Q: Which surface of the target, a DUF4160 domain-containing protein from Dyadobacter, does this antibody Fv cover?

Target: MPELLRLFGLRFFFYSNDHRPPHVHVRSNDGEARFSINPVNCLENNGLKKQDLYLAEAIVETNKDEFLRKWSEFFKS

Starting design: VH: QVQLVQSGAEVKKPGASVKVSCKASGYTFTNYFMNWVRQAPGQGLEWMGWILVHSGVTDYAQKVQGRVTMTADTSTSTAYMDLRSLRSDDTAVYYCARRPPGPETIGLDVWGQGTTVTVSS VL: DIVMTQTPLSLSVTPGQPASISCKSSQSVVDFAGDSYLYWYLQKPGQPPQLLIYEASNRFSGVPDRFSGSGSGTDFTLKISRVEAEDVGIYYCMQSFSTTPTFGQGTKVEIK

Backbone model:
Amino acid sequence: MPELLRLFGLRFFFYSNDHRPPHVHVRSNDGEARFSINPVNCLENNGLKKQDLYLAEAIVETNKDEFLRKWSEFFKS
Amino acid sequence: QVQLVQSGAEVKKPGASVKVSCKASGYTFTNYFMNWVRQAPGQGLEWMGWILVHSGVTDYAQKVQGRVTMTADTSTSTAYMDLRSLRSDDTAVYYCARRPPGPETIGLDVWGQGTTVTVSS
Amino acid sequence: DIVMTQTPLSLSVTPGQPASISCKSSQSVVDFAGDSYLYWYLQKPGQPPQLLIYEASNRFSGVPDRFSGSGSGTDFTLKISRVEAEDVGIYYCMQSFSTTPTFGQGTKVEIK
């Protein structure tokens, strides 16, 4: 499971068997959410608090080009 | 080479405002958090807040909430910290510090040289 | 806010002897996967702080191996195996588990 970023108790990562289109998972002690990358939208939220969700969206937006590059490298497609 | 260069020393009276600048070079400014940390004479480090430069999202320490505004100008790669309604206990050295990218949580790896702000009547 | 408490606040060390600094947090700074959001900084006289240790135990680039960090949960320790003259300054722990990072009050290390 490639980890992309860690801060403020949030982890941003891909699952090893994830599928297209590119998306990123964000996990905390409270739960997990999933974001599309291009465009950045919350696709699913299973337990992240509202404040953490807003911060996670901003972090994905800030890092979207790097996350897309890492997606392509890891999944080779 | 990564650098954070801050504006010069300031002398202010109580009730005034101060705006400290932090010019970044040698890295992609928009991708980082910029933190502000102050240190009163003879005292420890006190975190004041951060800004996520790309989005403008901020978080401030409770002690300065309502008196501080942190901003960034991406065209000049410069972060700003504006502290209003100054009191004598705001006398301190003010530092900017960045958080690097990557999967490791490295913390504040590069610091500015510091800006001395003196608040006296 | 997560309160970070350092002990001792001041330490006077004979050159070449070990030093140990404790940092305790008011609540856990460890996430669900066991990673610690705990950092150590050194502020030498007249200088801005510099990063020594990140994630509780990882030495930052260029930091001598006489510095080591350990701990988990709420209890963390910085050790200097043999204190040198250049190690003089104030040591701070910091957490960034919450979105409001906080520092310990600092430990001044002097040579006697």

A: It covers a strand-and-loop segment from Arg6 to Arg11, a neighbouring stretch from Arg27 to Asn29, and a helix face around Ala58, Ile59 and Thr62. The heavy chain lies against the helix, the light chain against target Arg11, and both meet target Leu7 and Phe8. Numbering is sequential along each chain, not by an antibody scheme. All structures and outcomes here are computed rather than measured.

Q: Is it true, as my colleague thinks, that the heavy L52N mutant binds more poorly than the start?

A: Yes, it is predicted to bind far more poorly, so the start remains the current lead. Heavy Leu52, in CDR-H2, rests against target Ala58 and Ile59. With asparagine the complex cannot be placed reliably, leaving the new contacts unknown. The two side chains are similar in size, so the likely problem is a polar amide facing a hydrophobic patch.

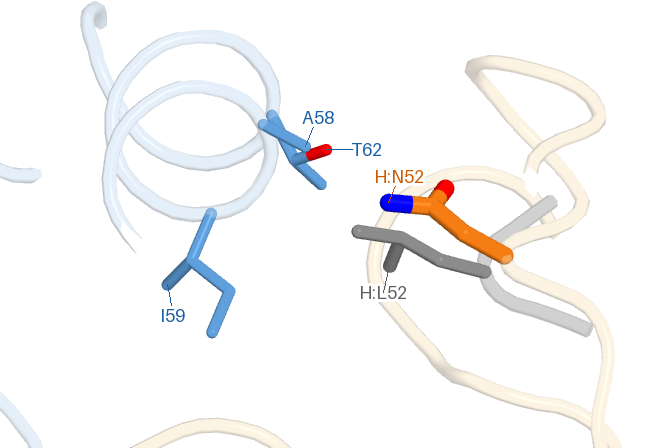
Heavy L52N, laid onto the earlier pose near target Ala58, Ile59 and Thr62, with the old side chain gray, the new one orange and target residues blue. Only one of the repeated predictions is pictured each time, with dashes for its possible hydrogen bonds; the description keeps to bonds found in a majority of the models.

Q: Tell me what heavy N31L does to affinity.

A: It raises predicted affinity, and this mutant becomes the current lead. The CDR-H1 position only grazes target Thr62, whether it holds asparagine or leucine, so the contacts do not explain the gain.

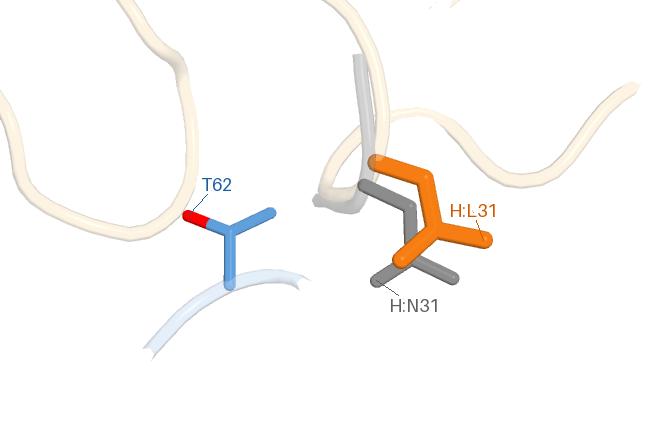
Heavy N31L beside target Thr62.

Q: How should light Y37Q rank against the current lead?

A: Far below it in predicted binding, and the edit is dropped. Light Tyr37, in CDR-L1, lies against target Leu7 and Gly9, whereas glutamine finds no lasting contact. Also lost are the salt bridge from light Asp31 to target Arg11, the backbone hydrogen bond between light Phe32 and target Asn29, and the packing of heavy Val57 against target Tyr54. The broad ring may both cover the target and steady its own loop.

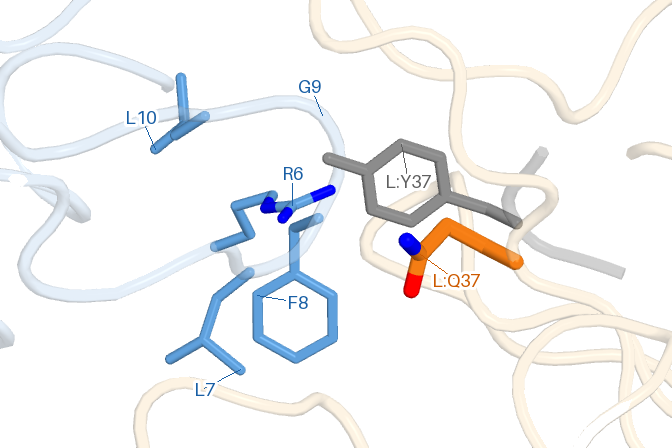
Light Y37Q with target Arg6 through Leu10.

Q: My colleague expects weaker binding from heavy V57L together with heavy T105D. Is that so?

A: No, modelled binding is stronger, and both edits join the current lead. In CDR-H2, heavy Val57 meets target Tyr54, while the longer leucine meets Leu55, a natural hydrophobic partner. In CDR-H3, heavy Thr105 touches target Arg6, while aspartate touches Leu7 as well. Its charge may suit the arginine, though no salt bridge appears.

Elsewhere, heavy Arg99 gains contact with target Phe8, heavy Gly102 forms a hydrogen bond with target Arg6, backbone to backbone, and light Asp35 settles against that arginine. Neither edit can take the credit alone.

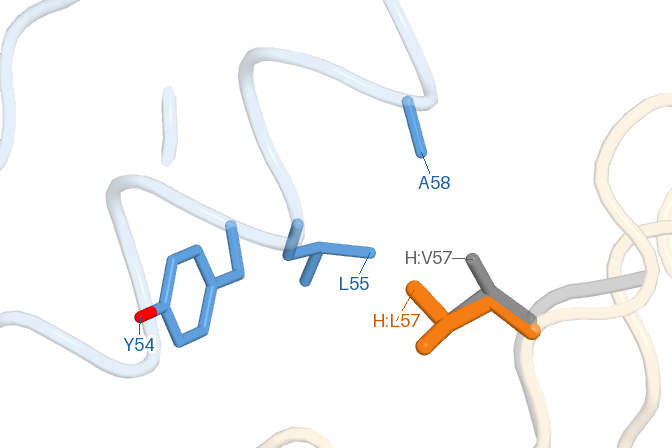
Heavy V57L with target Tyr54, Leu55 and Ala58.

Q: What does heavy P100L do to affinity?

A: It leaves predicted affinity about the same, so proline stays. Neither residue holds a steady contact from this CDR-H3 position. Heavy Pro101 picks up target Leu7, and target Phe8 gains light Ser96 while losing heavy Arg99, shifts that seem to bring no net benefit.

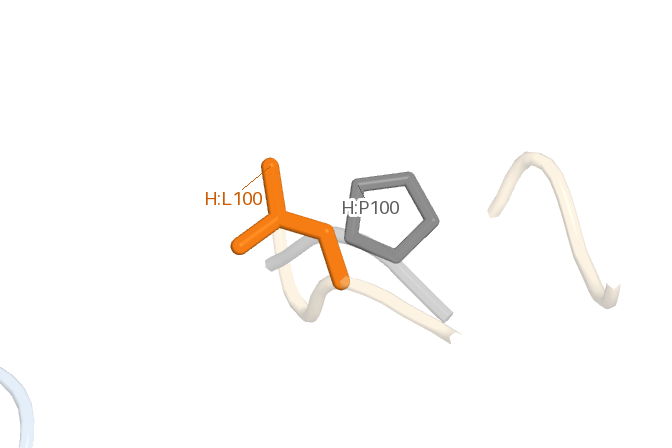
Heavy P100L, with no target residue near enough to draw.

Q: Where does the mutant with heavy H54N and light S96I rank?

A: Below the current lead in predicted binding, so neither edit is kept. Heavy His54, in CDR-H2, spans target Glu61 and Thr62, but the smaller asparagine reaches only Thr62. Light position 96, in CDR-L3, just brushes target Phe8 with either side chain, and light Tyr37 loses contact with target Leu7. Reduced coverage of the helix is a plausible cause, but the two edits' effects cannot be separated.

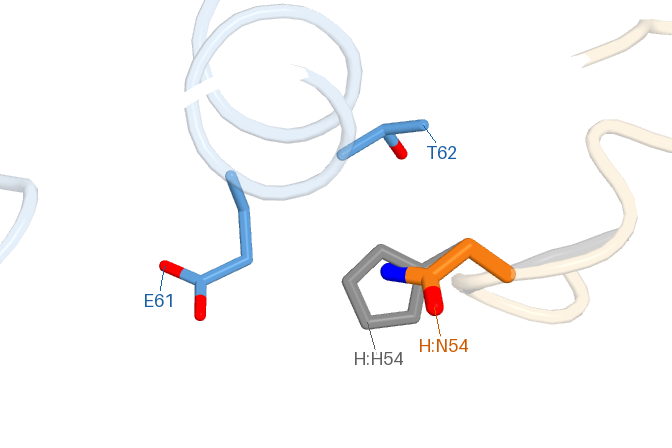
Heavy H54N with target Glu61 and Thr62.

Q: Does light A33Q weaken binding, as my colleague suspects?

A: No, predicted binding is comparable, and alanine stays. Light Ala33, in CDR-L1, already sits against target Arg11. Glutamine keeps that contact and adds a hydrogen bond, which may do little more than replace bonds to water.

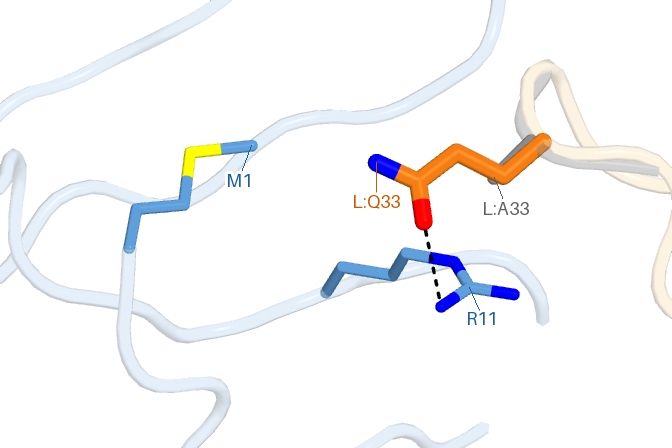
Light A33Q with target Met1 and Arg11.

Q: Tell me how heavy P101M affects affinity.

A: Computed affinity rises, making this mutant the current lead. Heavy Pro101, in CDR-H3, only skims target Leu5 and Asn63, whereas methionine packs against Ile59 and Thr62. Its long, flexible, nonpolar side chain probably extends the hydrophobic contact with the helix. The gain comes even though packing is lost between heavy Arg99 and target Leu7, and between light Asp35 and target Arg6.

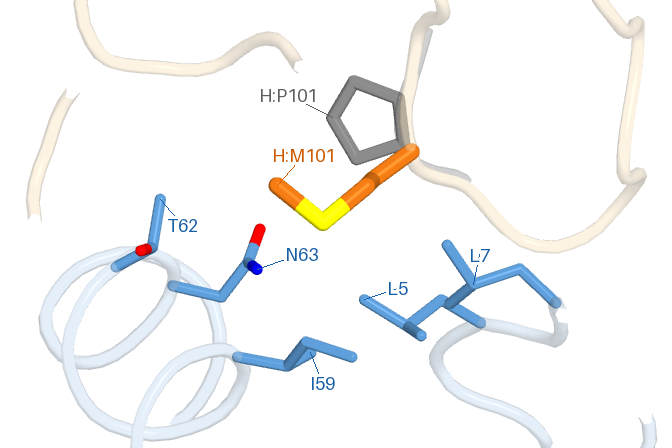
Heavy P101M with target Leu5, Leu7, Ile59, Thr62 and Asn63.

Q: How should light F32H rank against the current lead?

A: Level with it in predicted binding, so phenylalanine stays. Both rings lie against target Arg11, Arg27 and Ser28 from CDR-L1, and the backbone hydrogen bond to target Asn29 persists. This polar patch seems to accept either flat side chain.

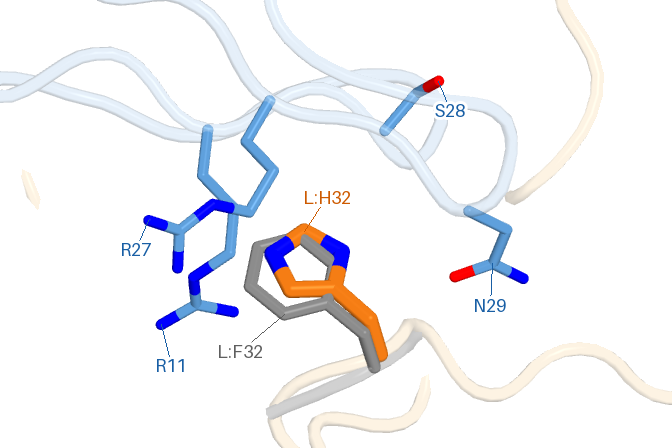
Light F32H with target Arg11, Arg27, Ser28 and Asn29.

Q: My colleague thinks the heavy D59R mutant binds more poorly. Do you agree?

A: No, modelled binding is similar, and the edit is not carried forward. Heavy Asp59, in CDR-H2, has no stable contact with the target, while the longer arginine hydrogen-bonds to target Gln51. The cost of fixing a flexible side chain in place may offset that bond.

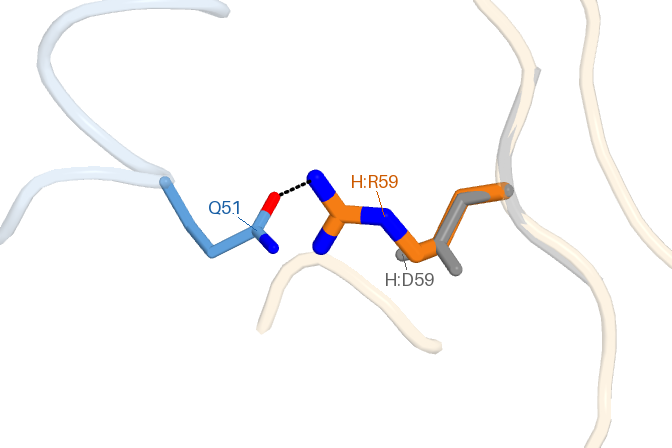
Heavy D59R beside target Gln51.

Q: What happens to affinity with heavy P103R?

A: It is predicted to stay much the same, so the current lead stands. Proline and arginine both give a backbone hydrogen bond with target Arg6, and light Asp35 regains its packing against that residue. This CDR-H3 position probably contributes through its main chain.

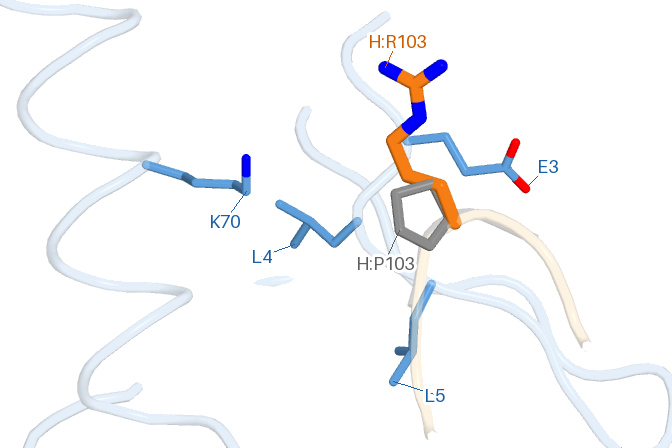
Heavy P103R with target Glu3, Leu4, Leu5 and Lys70.

Q: Where would you place heavy R99H?

A: Level with the current lead in computed binding, and arginine stays. Either residue reaches target Phe8 from CDR-H3, suggesting that contact matters more here than positive charge. Heavy Met101 adds contact with target Leu5, and the backbones of light Phe97 and target Gly9 form a hydrogen bond, without evident benefit.

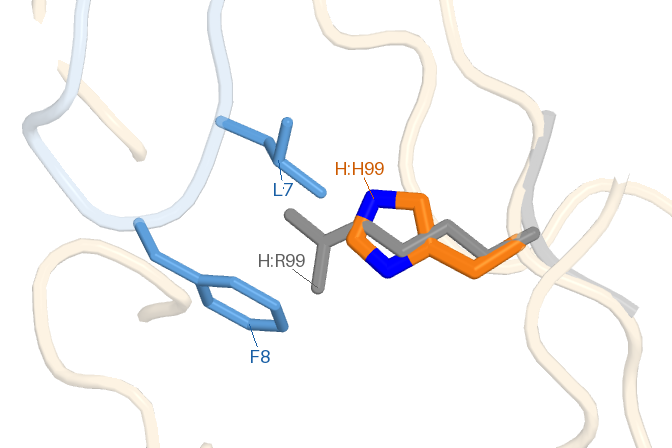
Heavy R99H with target Leu7 and Phe8.

Q: With heavy Met101 now present, is my colleague justified in expecting light A33Q to weaken binding?

A: No, predicted binding is again comparable, and the edit is left out. As before, glutamine keeps alanine's contact with target Arg11 and adds a hydrogen bond. That bond brings no clear advantage in either background.

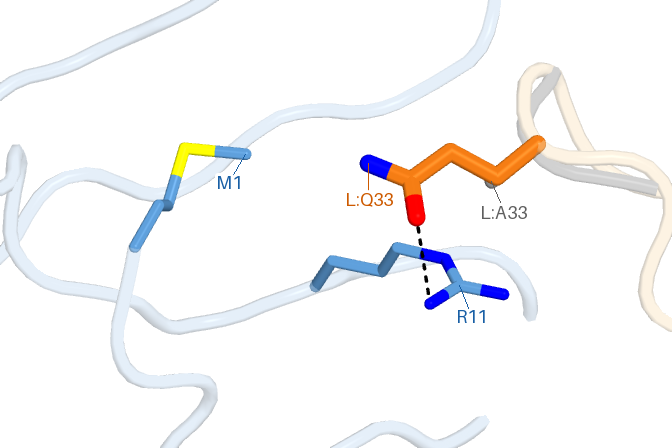
Light A33Q near target Met1 and Arg11.

Q: Tell me what light S96E does to affinity.

A: It leaves expected affinity essentially unchanged, so serine stays. Glutamate, like serine, hardly reaches target Phe8. The position seems to have room for a larger, charged residue, though that does not establish whether the earlier isoleucine is harmless.

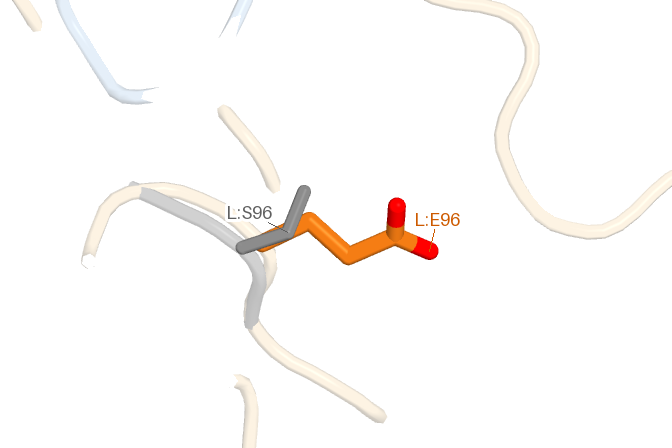
Light S96E, with no target residue close enough to show.

Q: How does heavy L57V combined with light D35Y rank?

A: Level with the current lead in predicted binding, and neither edit is adopted. Heavy position 57 returns from target Leu55 to Tyr54. Light Asp35, in CDR-L1, forms salt bridges with target Arg6 and Arg11, while tyrosine simply leans on Arg6. The bridge from light Glu55 to target Arg6 also disappears.

Meanwhile, heavy Arg99 gains target Leu7, heavy Met101 gains target Leu5, and light Phe32 packs against target Asn29. The new packing may compensate, or the lost bridges may be worth little.

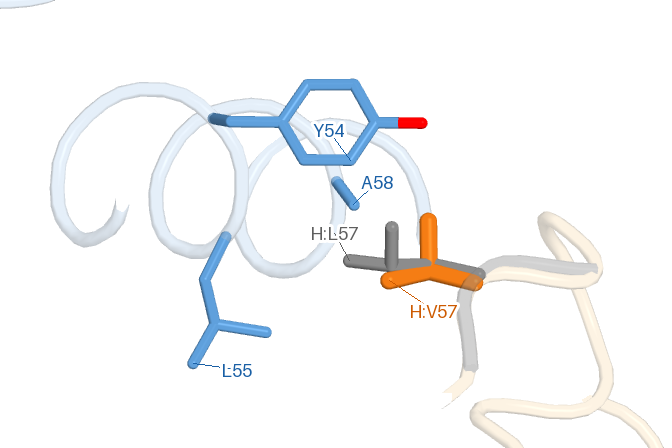
Heavy L57V with target Tyr54, Leu55 and Ala58.

Q: Is it true, as my colleague believes, that the light D35N mutant binds more poorly?

A: No, computed binding is comparable, and aspartate stays. Asparagine keeps the shape but removes the charge, giving up the salt bridges to target Arg6 and Arg11 and merely resting against Arg6. Heavy Met101 gains contact with target Leu5. Together with the tyrosine mutant, this suggests that the charge is dispensable, perhaps because light Asp31 still pairs with target Arg11.

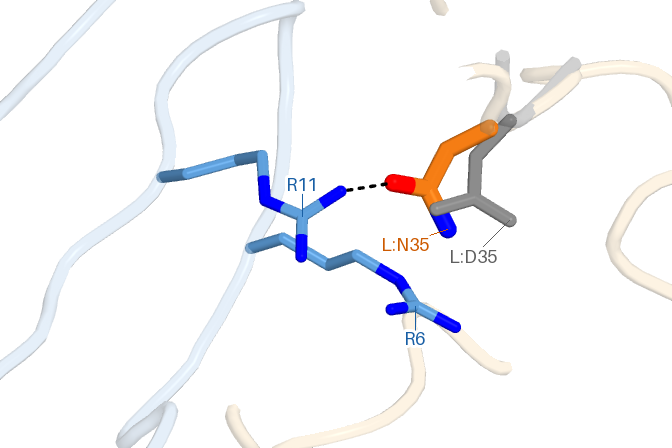
Light D35N with target Arg6 and Arg11.

Q: Which design comes out best overall?

A: The one carrying heavy N31L, V57L, P101M and T105D, with the light chain unchanged. It is predicted to bind far better than the start, and its interface is modelled with confidence.

Final design: VH: QVQLVQSGAEVKKPGASVKVSCKASGYTFTLYFMNWVRQAPGQGLEWMGWILVHSGLTDYAQKVQGRVTMTADTSTSTAYMDLRSLRSDDTAVYYCARRPMGPEDIGLDVWGQGTTVTVSS VL: DIVMTQTPLSLSVTPGQPASISCKSSQSVVDFAGDSYLYWYLQKPGQPPQLLIYEASNRFSGVPDRFSGSGSGTDFTLKISRVEAEDVGIYYCMQSFSTTPTFGQGTKVEIK

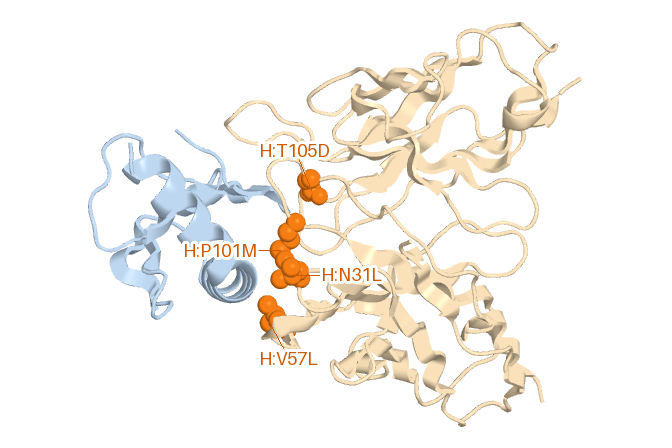
The whole final complex, with the target pale blue, the binder pale orange and the side chains that differ from the start as orange spheres.

Q: What does this target want from a binder?

A: The predictions favor nonpolar coverage of its helix. Heavy Leu52 sits on target Ala58 and Ile59, heavy Met101 on target Ile59 and Thr62, and the ring of heavy His54 on target Glu61 and Thr62. They also favor heavy Leu31, for unclear reasons, and heavy Leu57 and Asp105 taken as a pair.

From target Leu7 to Gly9, they favor aromatic contact, notably from light Tyr37. Heavy Phe33, heavy Trp50 and light Phe97 also line this patch, though no mutant tests them. Near target Arg27, either phenylalanine or histidine serves at light position 32.

Extra hydrogen bonds from light position 33 or heavy position 59 bring no clear predicted gain, and the salt bridges of light Asp35 appear replaceable. The main thing to avoid is trading hydrophobic or aromatic packing for a polar amide, as at heavy Leu52 and light Tyr37. The combination of heavy H54N and light S96I is also disfavored.